The target is an AIR carboxylase family protein from a Thermoleophilia bacterium.

Target sequence: MNDDPHEIQLGHARSAEGPGVSAATREQVEEIFEQFGEAHPPVAFIVASRDEWTAAENAAGELTTRGIDHHTHELSPTRSPEVLDEFLSNAGMRGIRVIIATAGEVPWLPSMVATRTDLPVIGVPMESHTVGGLDTLLATAQAPAGMPVACMGIGNVRNAAIFAARILGAAPLPPRG

Starting minibinder: SNYTSKEAQEILARAKSLMKRWADTGNKAYAYRAFRLLEELAKSPRFRQMALMILKELKKLFDAN

This is the structural model for those sequences.
Amino acid sequence: MNDDPHEIQLGHARSAEGPGVSAATREQVEEIFEQFGEAHPPVAFIVASRDEWTAAENAAGELTTRGIDHHTHELSPTRSPEVLDEFLSNAGMRGIRVIIATAGEVPWLPSMVATRTDLPVIGVPMESHTVGGLDTLLATAQAPAGMPVACMGIGNVRNAAIFAARILGAAPLPPRG
Amino acid sequence: SNYTSKEAQEILARAKSLMKRWADTGNKAYAYRAFRLLEELAKSPRFRQMALMILKELKKLFDAN
């Protein structure tokens, strides 16, 4: 669909390529607006499974009561690596300011996320039935140097939500106009 | 400025149309009008980061042409 009324009124005729611009440039304009024009809430939860999704949504009440928009994304680095990479590459550009990642089905998810974004990453080790969460705790706390994860207590997604709110409050949202 | 999501979408659609007109005609005035719309949107706290990111990429493309 062509949204340019002048182009519609002129039918399918395009201007001859003028000095200094090309048809390839027109397509790049389209791509920029398609890639960056969708606003996202400032807090994103990234979880690798439906069970973790439920825990994130239960904890997100802390953001809701504070008037902070959020969204939970089920993205697995093992099942959908290209989708996760695209999401992280564009997260800041889409308005995301804080990422909360759970270390459950994929214990290394928070540290992997931290290697692919400059946004602050809060990691929540989730309980495991084999070792009670020690494996996920270590995977979260041992993020590579230079790519930090703020590690919460085992199962404590609620504190991750509260900490995200505190991060946003340290650079407060401007008053509503 | 206090823009709704619908108003922001209309501003983005207008800026996109102007940038496409610049690409089609070479007339820089269209690009400058699009930049001003995005700068105005950036005054809204909700949309500031998005508008500034779009501006950055459009200016790179504009400066390359």

All structures and binding outcomes described here are computed, and none has been measured.

## Step 1: Lys16Asn

Lys16, in the binder's first helix, forms a salt bridge with target Glu30 and lies against target Phe33. With asparagine there, the design is predicted to bind far more tightly and becomes the running best.

Asn16 hydrogen bonds to Glu30 and stays against Phe33. The binder also shifts, bringing its Ser5 against target Ala39 and His40 and letting its Gln9 hydrogen bond to the backbone of target Gly37. The gain probably comes from how the helix settles once the lysine is gone.

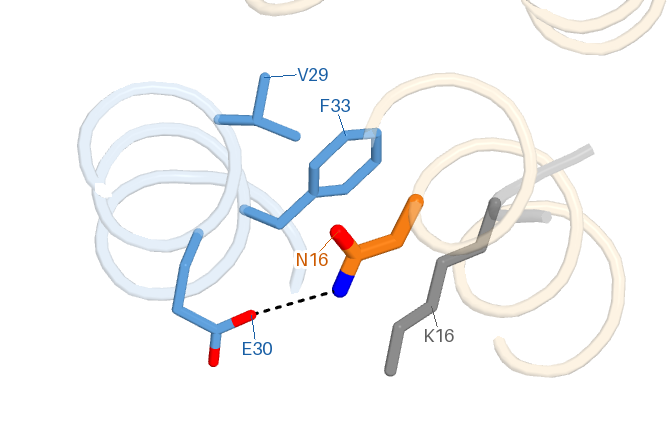
Lys16Asn beside target Val29, Glu30 and Phe33, with the old side chain in gray, the new one in orange and target residues in blue. Only one of the repeated predictions is pictured each time, with dashes for its possible hydrogen bonds; only those that persist from model to model count as bonds in the text.

## Step 2: Arg46Met

From a binder loop, Arg46 hydrogen bonds to the backbone of target His40 and Gly95 and rests against target Pro42, Gly95 and Arg97. The predicted effect of methionine is negative, and the swap is dropped.

Met46 still touches Gly95 and Arg97, but the hydrogen bonds and the Pro42 contact are gone. A thin, nonpolar chain seems to replace neither the hydrogen bond donors nor the flat face of arginine's guanidinium group.

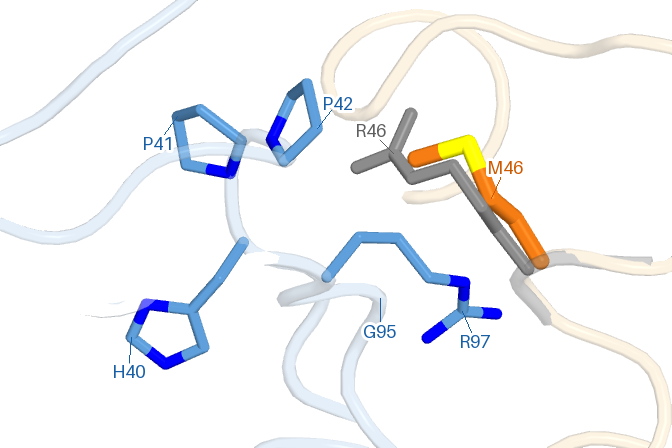
Arg46Met among target His40, Pro42, Gly95 and Arg97.

## Step 3: Arg46Tyr/Phe47Ile

Binder Arg46, with its bonds to the target backbone, changes along with its neighbor Phe47, which touches target Ala39, Arg94 and Gly95. The pair underperforms the running best in silico and is not kept.

Tyr46 meets target Pro42 and Arg97, with a backbone hydrogen bond to the latter, while Ile47 hardly reaches the phenylalanine's partners. Binder Ser5 trades target Ala39 for bonds to target Asp69, and binder Gln9 loses its bond to target Gly37. A less snug loop may be responsible, but the effects of the swaps cannot be separated.

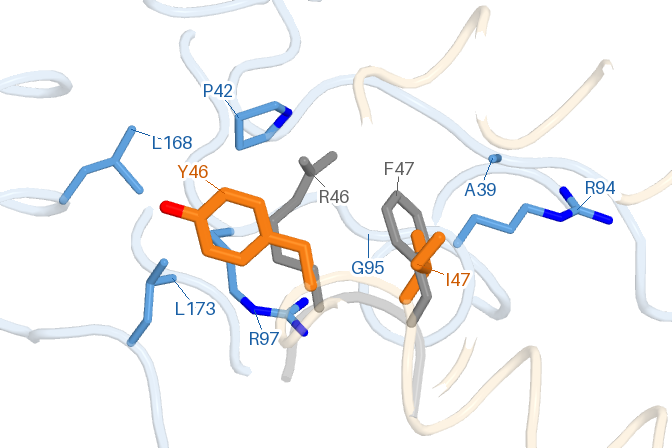
Arg46Tyr/Phe47Ile with target Ala39, Pro42, Arg94, Gly95 and Arg97.

## Step 4: Ala15Gly/Phe47Leu

Binder Ala15 sits against target Phe33, and binder Phe47 against target Ala39, Arg94 and Gly95. With both made smaller, the design is predicted to bind about as well, and the running best stands.

Both new residues only graze those partners. Elsewhere, binder Ser5 bonds to target Asp69, binder Lys20 reaches target Val29, and binder Gln9 leans on target Ala39 while losing its bond to target Gly37. Either the lost packing matters little or these adjustments offset it.

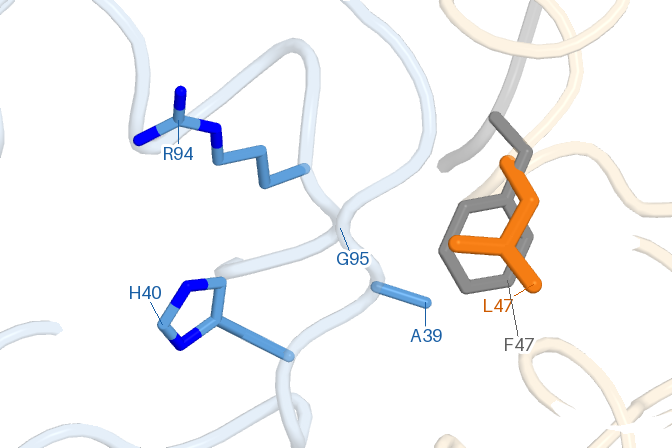
Phe47Leu near target Ala39, His40, Arg94 and Gly95.

## Step 5: Arg46Lys/Ile54Met

Arg46 ties the binder's loop to target His40 and Gly95, and Ile54, in its third helix, touches target Phe33 and Phe36. By the model, this variant is far less likely to bind, so it is set aside.

Met54 keeps both aromatic partners, but Lys46 finds no lasting contact. The binder shifts, and the Ser5 and Gln9 contacts gained in step 1 disappear. Positive charge alone appears insufficient at position 46, although Met54 may share the blame.

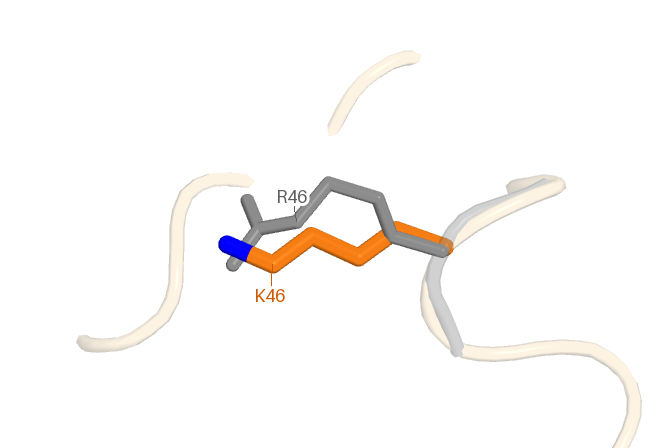
Arg46Lys, with the old binder laid onto the new pose and no target residue near enough to draw.

## Step 6: Met50Lys

Met50, in the binder's third helix, nestles against target Phe36, Gly37 and Met93. The lysine variant is predicted to bind much more weakly and is discarded.

Lys50 still touches Phe36 and hydrogen bonds to the backbone of target Phe36 and Glu38, but it leaves Gly37 and Met93. The step 1 contacts of binder Ser5 and Gln9 are lost again. The new bonds probably cannot repay the cost of putting a charge into a largely nonpolar patch.

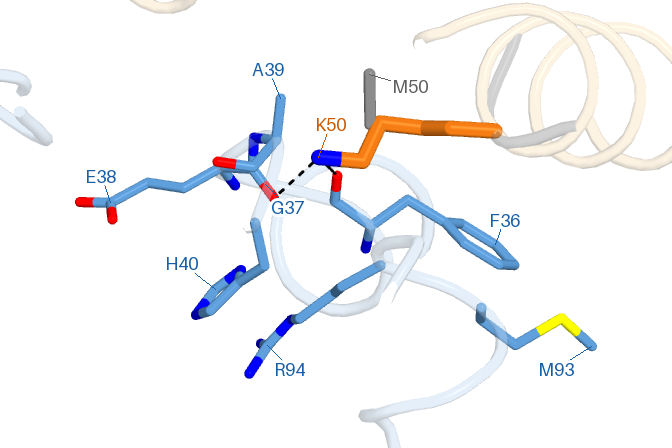
Met50Lys near target Phe36, Gly37, Glu38 and Met93, with the old binder laid onto the new pose.

## Step 7: Ala8Ile/Arg46Asp

Ala8, in the binder's first helix, just brushes target Ala39, while binder Arg46 spans target His40, Pro42, Gly95 and Arg97. The combination is predicted to bind worse, and neither swap is carried forward.

Ile8 makes fuller contact with Ala39, and Asp46 forms a salt bridge with Arg97. The short aspartate gives up arginine's other partners, however, which plausibly outweighs the charge pairing. The separate effect of Ile8 is unknown.

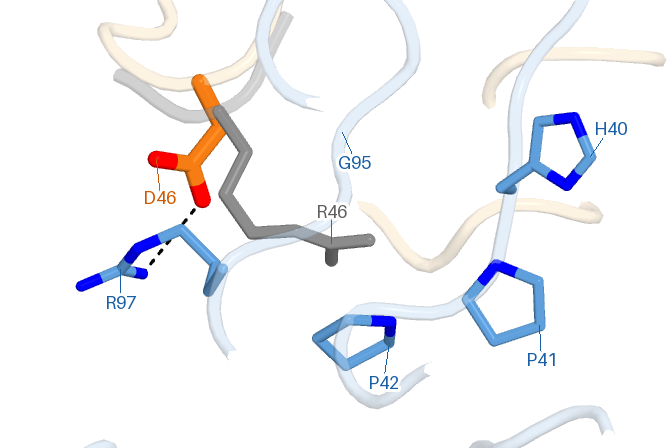
Arg46Asp with target His40, Pro42, Gly95 and Arg97.

## Step 8: Met19Leu/Asp24Leu

In the binder's first helix, Met19 touches target Val29, and Asp24 makes a salt bridge with target Arg26 and a backbone hydrogen bond with target Gly20. The predicted effect of the leucines is strongly negative, leaving the running best unchanged.

The model cannot place this variant on the target reliably, so there are no new contacts to interpret. Leucine cannot pair with the charge of Arg26, and its branched shape may fit Val29 less well than flexible methionine does. Either swap could be the cause.

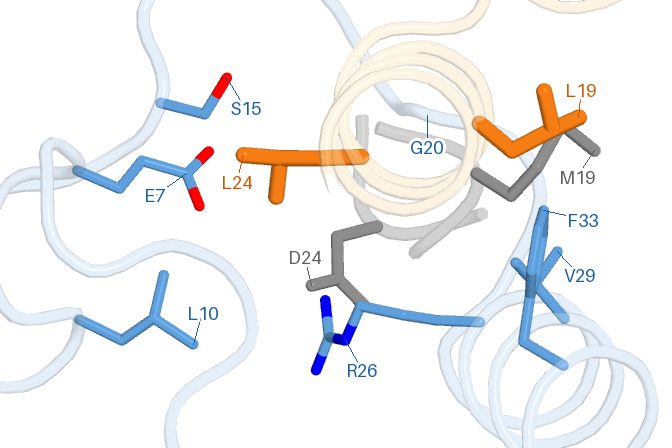
Met19Leu/Asp24Leu with target Gly20, Arg26, Val29 and Phe33.

## Step 9: Arg46Phe

This swap puts an aromatic ring in place of binder Arg46, which bonds to the backbone of target His40 and Gly95. The variant performs about level with the running best in silico, and arginine stays.

Phe46 lacks those bonds but lies against target Pro42 and Arg97. Binder Met50 leaves target Phe36 and picks up target Glu38, Ala39 and Arg94. A flat group reaching Pro42 may supply what methionine, lysine and aspartate do not. Tyrosine also reaches it in step 3, so that setback may reflect its hydroxyl or the accompanying Phe47Ile.

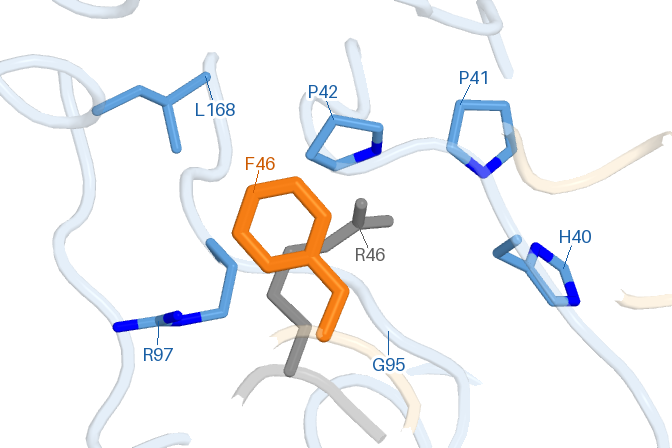
Arg46Phe beside target His40, Pro42, Gly95 and Arg97.

## Step 10: Leu58Pro

Leu58, in the binder's third helix, touches target Ile32 and Phe33. With proline, the design is less likely to bind, by the model, and leucine is retained.

Pro58 reaches only Ile32. Binder Leu12, Asn16 and Leu61 also lose their respective contacts with target Phe33, Glu30 and Val29. Proline is smaller and lacks the backbone NH that a helix uses for hydrogen bonding, so lost packing and helix strain may both contribute.

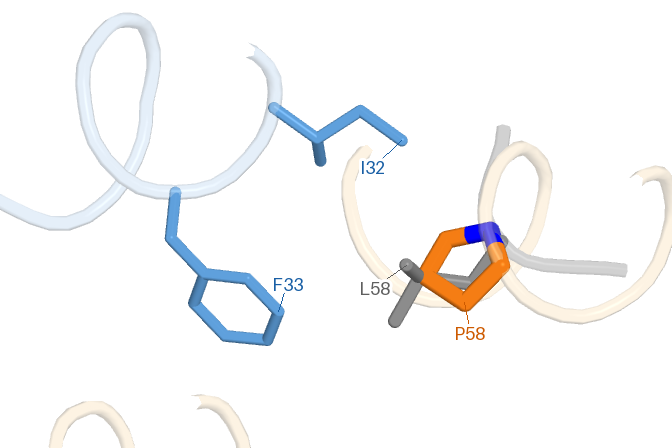
Leu58Pro next to target Ile32 and Phe33.

## Step 11: Asn16Tyr

Binder Asn16, carried from step 1, hydrogen bonds to target Glu30 and touches target Phe33. Tyrosine leaves predicted binding essentially unchanged and is not adopted.

The ring spreads over target Val29, Glu30 and Phe33, while binder Lys20 loses its salt bridge with Glu30. Added packing may balance the lost polar contacts. Since such different neutral residues fare alike, the step 1 gain may owe more to removing lysine than to asparagine's hydrogen bond.

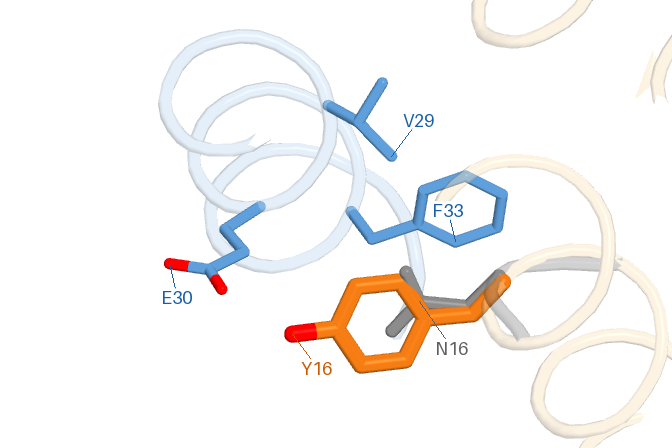
Asn16Tyr with target Val29, Glu30 and Phe33, the old binder laid onto the new pose.

## Step 12: Gln9Asn/Ser17Ala

In the binder's first helix, Gln9 hydrogen bonds to the backbone of target Gly37 and Ala39, and Ser17 has no consistent target partner. This design is predicted to bind better and becomes the running best, with Lys16Asn still in place.

Asn9 keeps the bond to Ala39 and now also rests against it, giving up Gly37. Ala17 remains out of contact. The shorter amide may fit the target loop more closely, and alanine may stabilize the helix, but neither swap is tested alone.

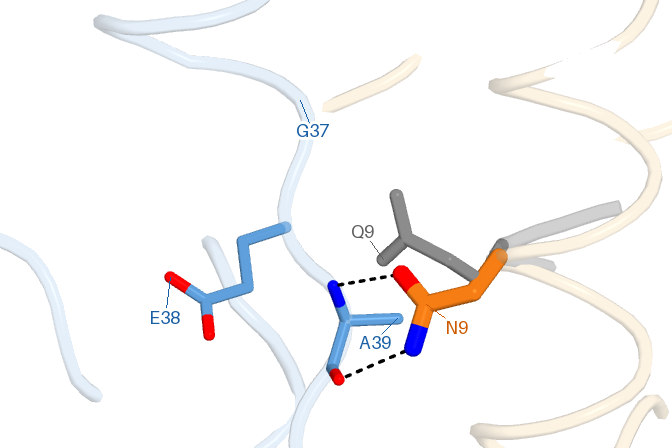
Gln9Asn beside target Gly37, Glu38 and Ala39.

## Step 13: Ala23Val

Ala23, near the end of the binder's first helix, touches target Thr25 and Arg26 and shares a backbone hydrogen bond with target Val21. The predicted effect of valine is neutral, so alanine stays.

Val23 makes the same contacts. There seems to be room for the extra methyl groups, but they find no new partner.

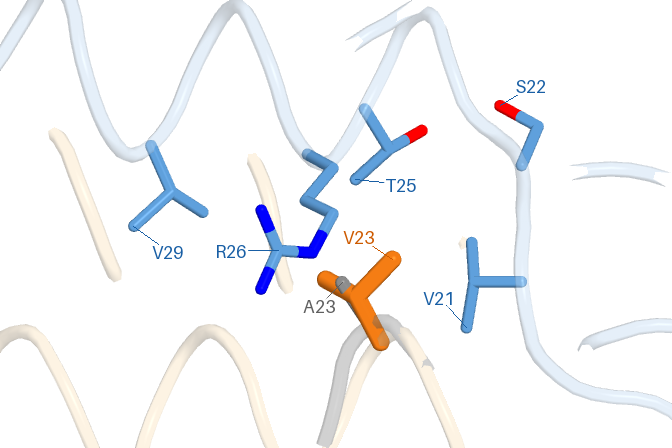
Ala23Val near target Val21, Thr25 and Arg26, with the old binder laid onto the new pose.

## Step 14: Ala23Val/Glu57Leu

The swap at binder Ala23, beside target Val21, Thr25 and Arg26, now comes with one at Glu57, which touches target Ile32 from the binder's third helix. By the model, the variant is about as likely to bind as the running best, which it does not replace.

Val23 behaves as before. Leu57 covers target Ile32 and Phe36, and binder Met53 and Ile54 gain target Met93 and Ile32, respectively. Leucine suits this nonpolar surface, and the contacts do not explain why the added packing brings no benefit.

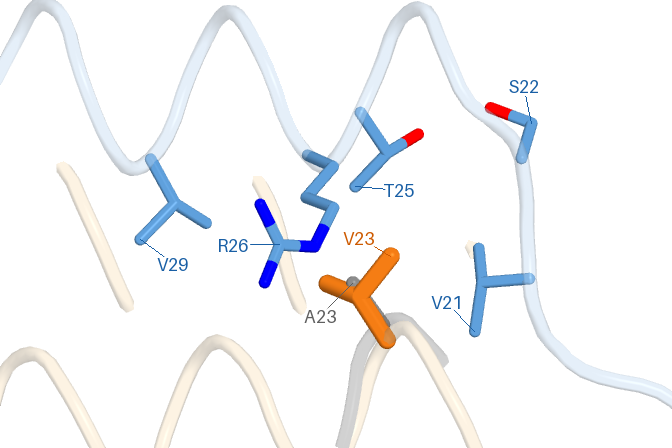
Ala23Val with target Val21, Ser22, Thr25, Arg26 and Val29.

## Step 15: Trp22Leu

Trp22, in the binder's first helix, lies across target Val21 and Thr25. The leucine variant is predicted to bind far worse and is rejected.

No dependable binding arrangement emerges for it. The broad indole ring probably anchors this end of the helix over a surface that leucine is too small to cover, and it may also support the binder's own fold.

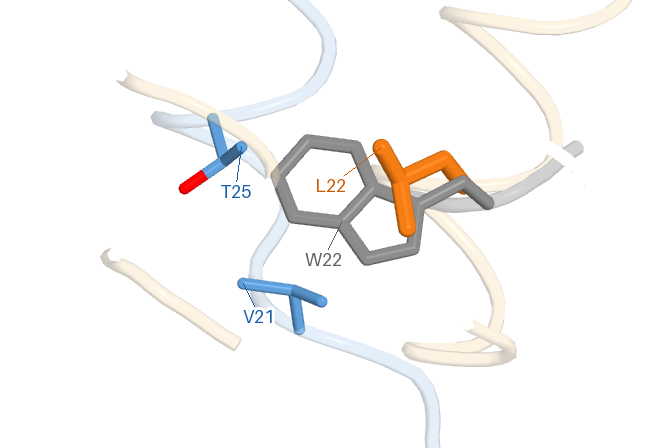
Trp22Leu beside target Val21 and Thr25, with the variant laid onto the earlier design's pose.

## The overall best design

The best design carries Gln9Asn/Lys16Asn/Ser17Ala. It is predicted to bind far better than the start, with a confidently modelled interface.

Final sequence: SNYTSKEANEILARANALMKRWADTGNKAYAYRAFRLLEELAKSPRFRQMALMILKELKKLFDAN

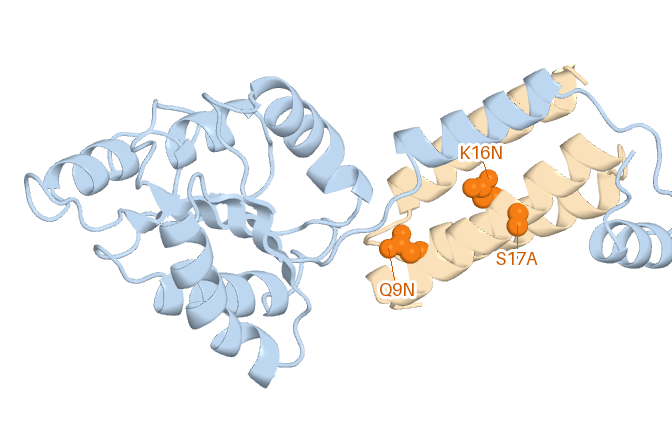
The final complex, with the target in pale blue, the binder in pale orange and the side chains changed by Gln9Asn/Lys16Asn/Ser17Ala as orange spheres.

## What this target wants

The predictions favor nonpolar cover for target Val29, Ile32, Phe33 and Phe36, supplied by binder residues including Met19, Met50, Ile54, Leu58 and Leu61. Lysine at 50 and proline at 58 are both disfavored, while leucine at 57 adds no evident benefit.

Along the binder's first helix, they favor the large ring of Trp22 and a neutral residue at 16, either asparagine or tyrosine, even though lysine can pair with target Glu30. Asn9, facing the backbone of target Ala39, is favored together with Ala17. Met19 and Asp24, the partner of target Arg26, are best kept, since replacing both with leucine is predicted to be very costly. Position 23 accepts alanine or valine.

At binder position 46, the predictions favor a flat group against target Pro42 and Arg97: arginine, which also bonds to the target backbone, or phenylalanine. Methionine is disfavored there, and lysine, aspartate and tyrosine warrant caution, though each appears only alongside another swap.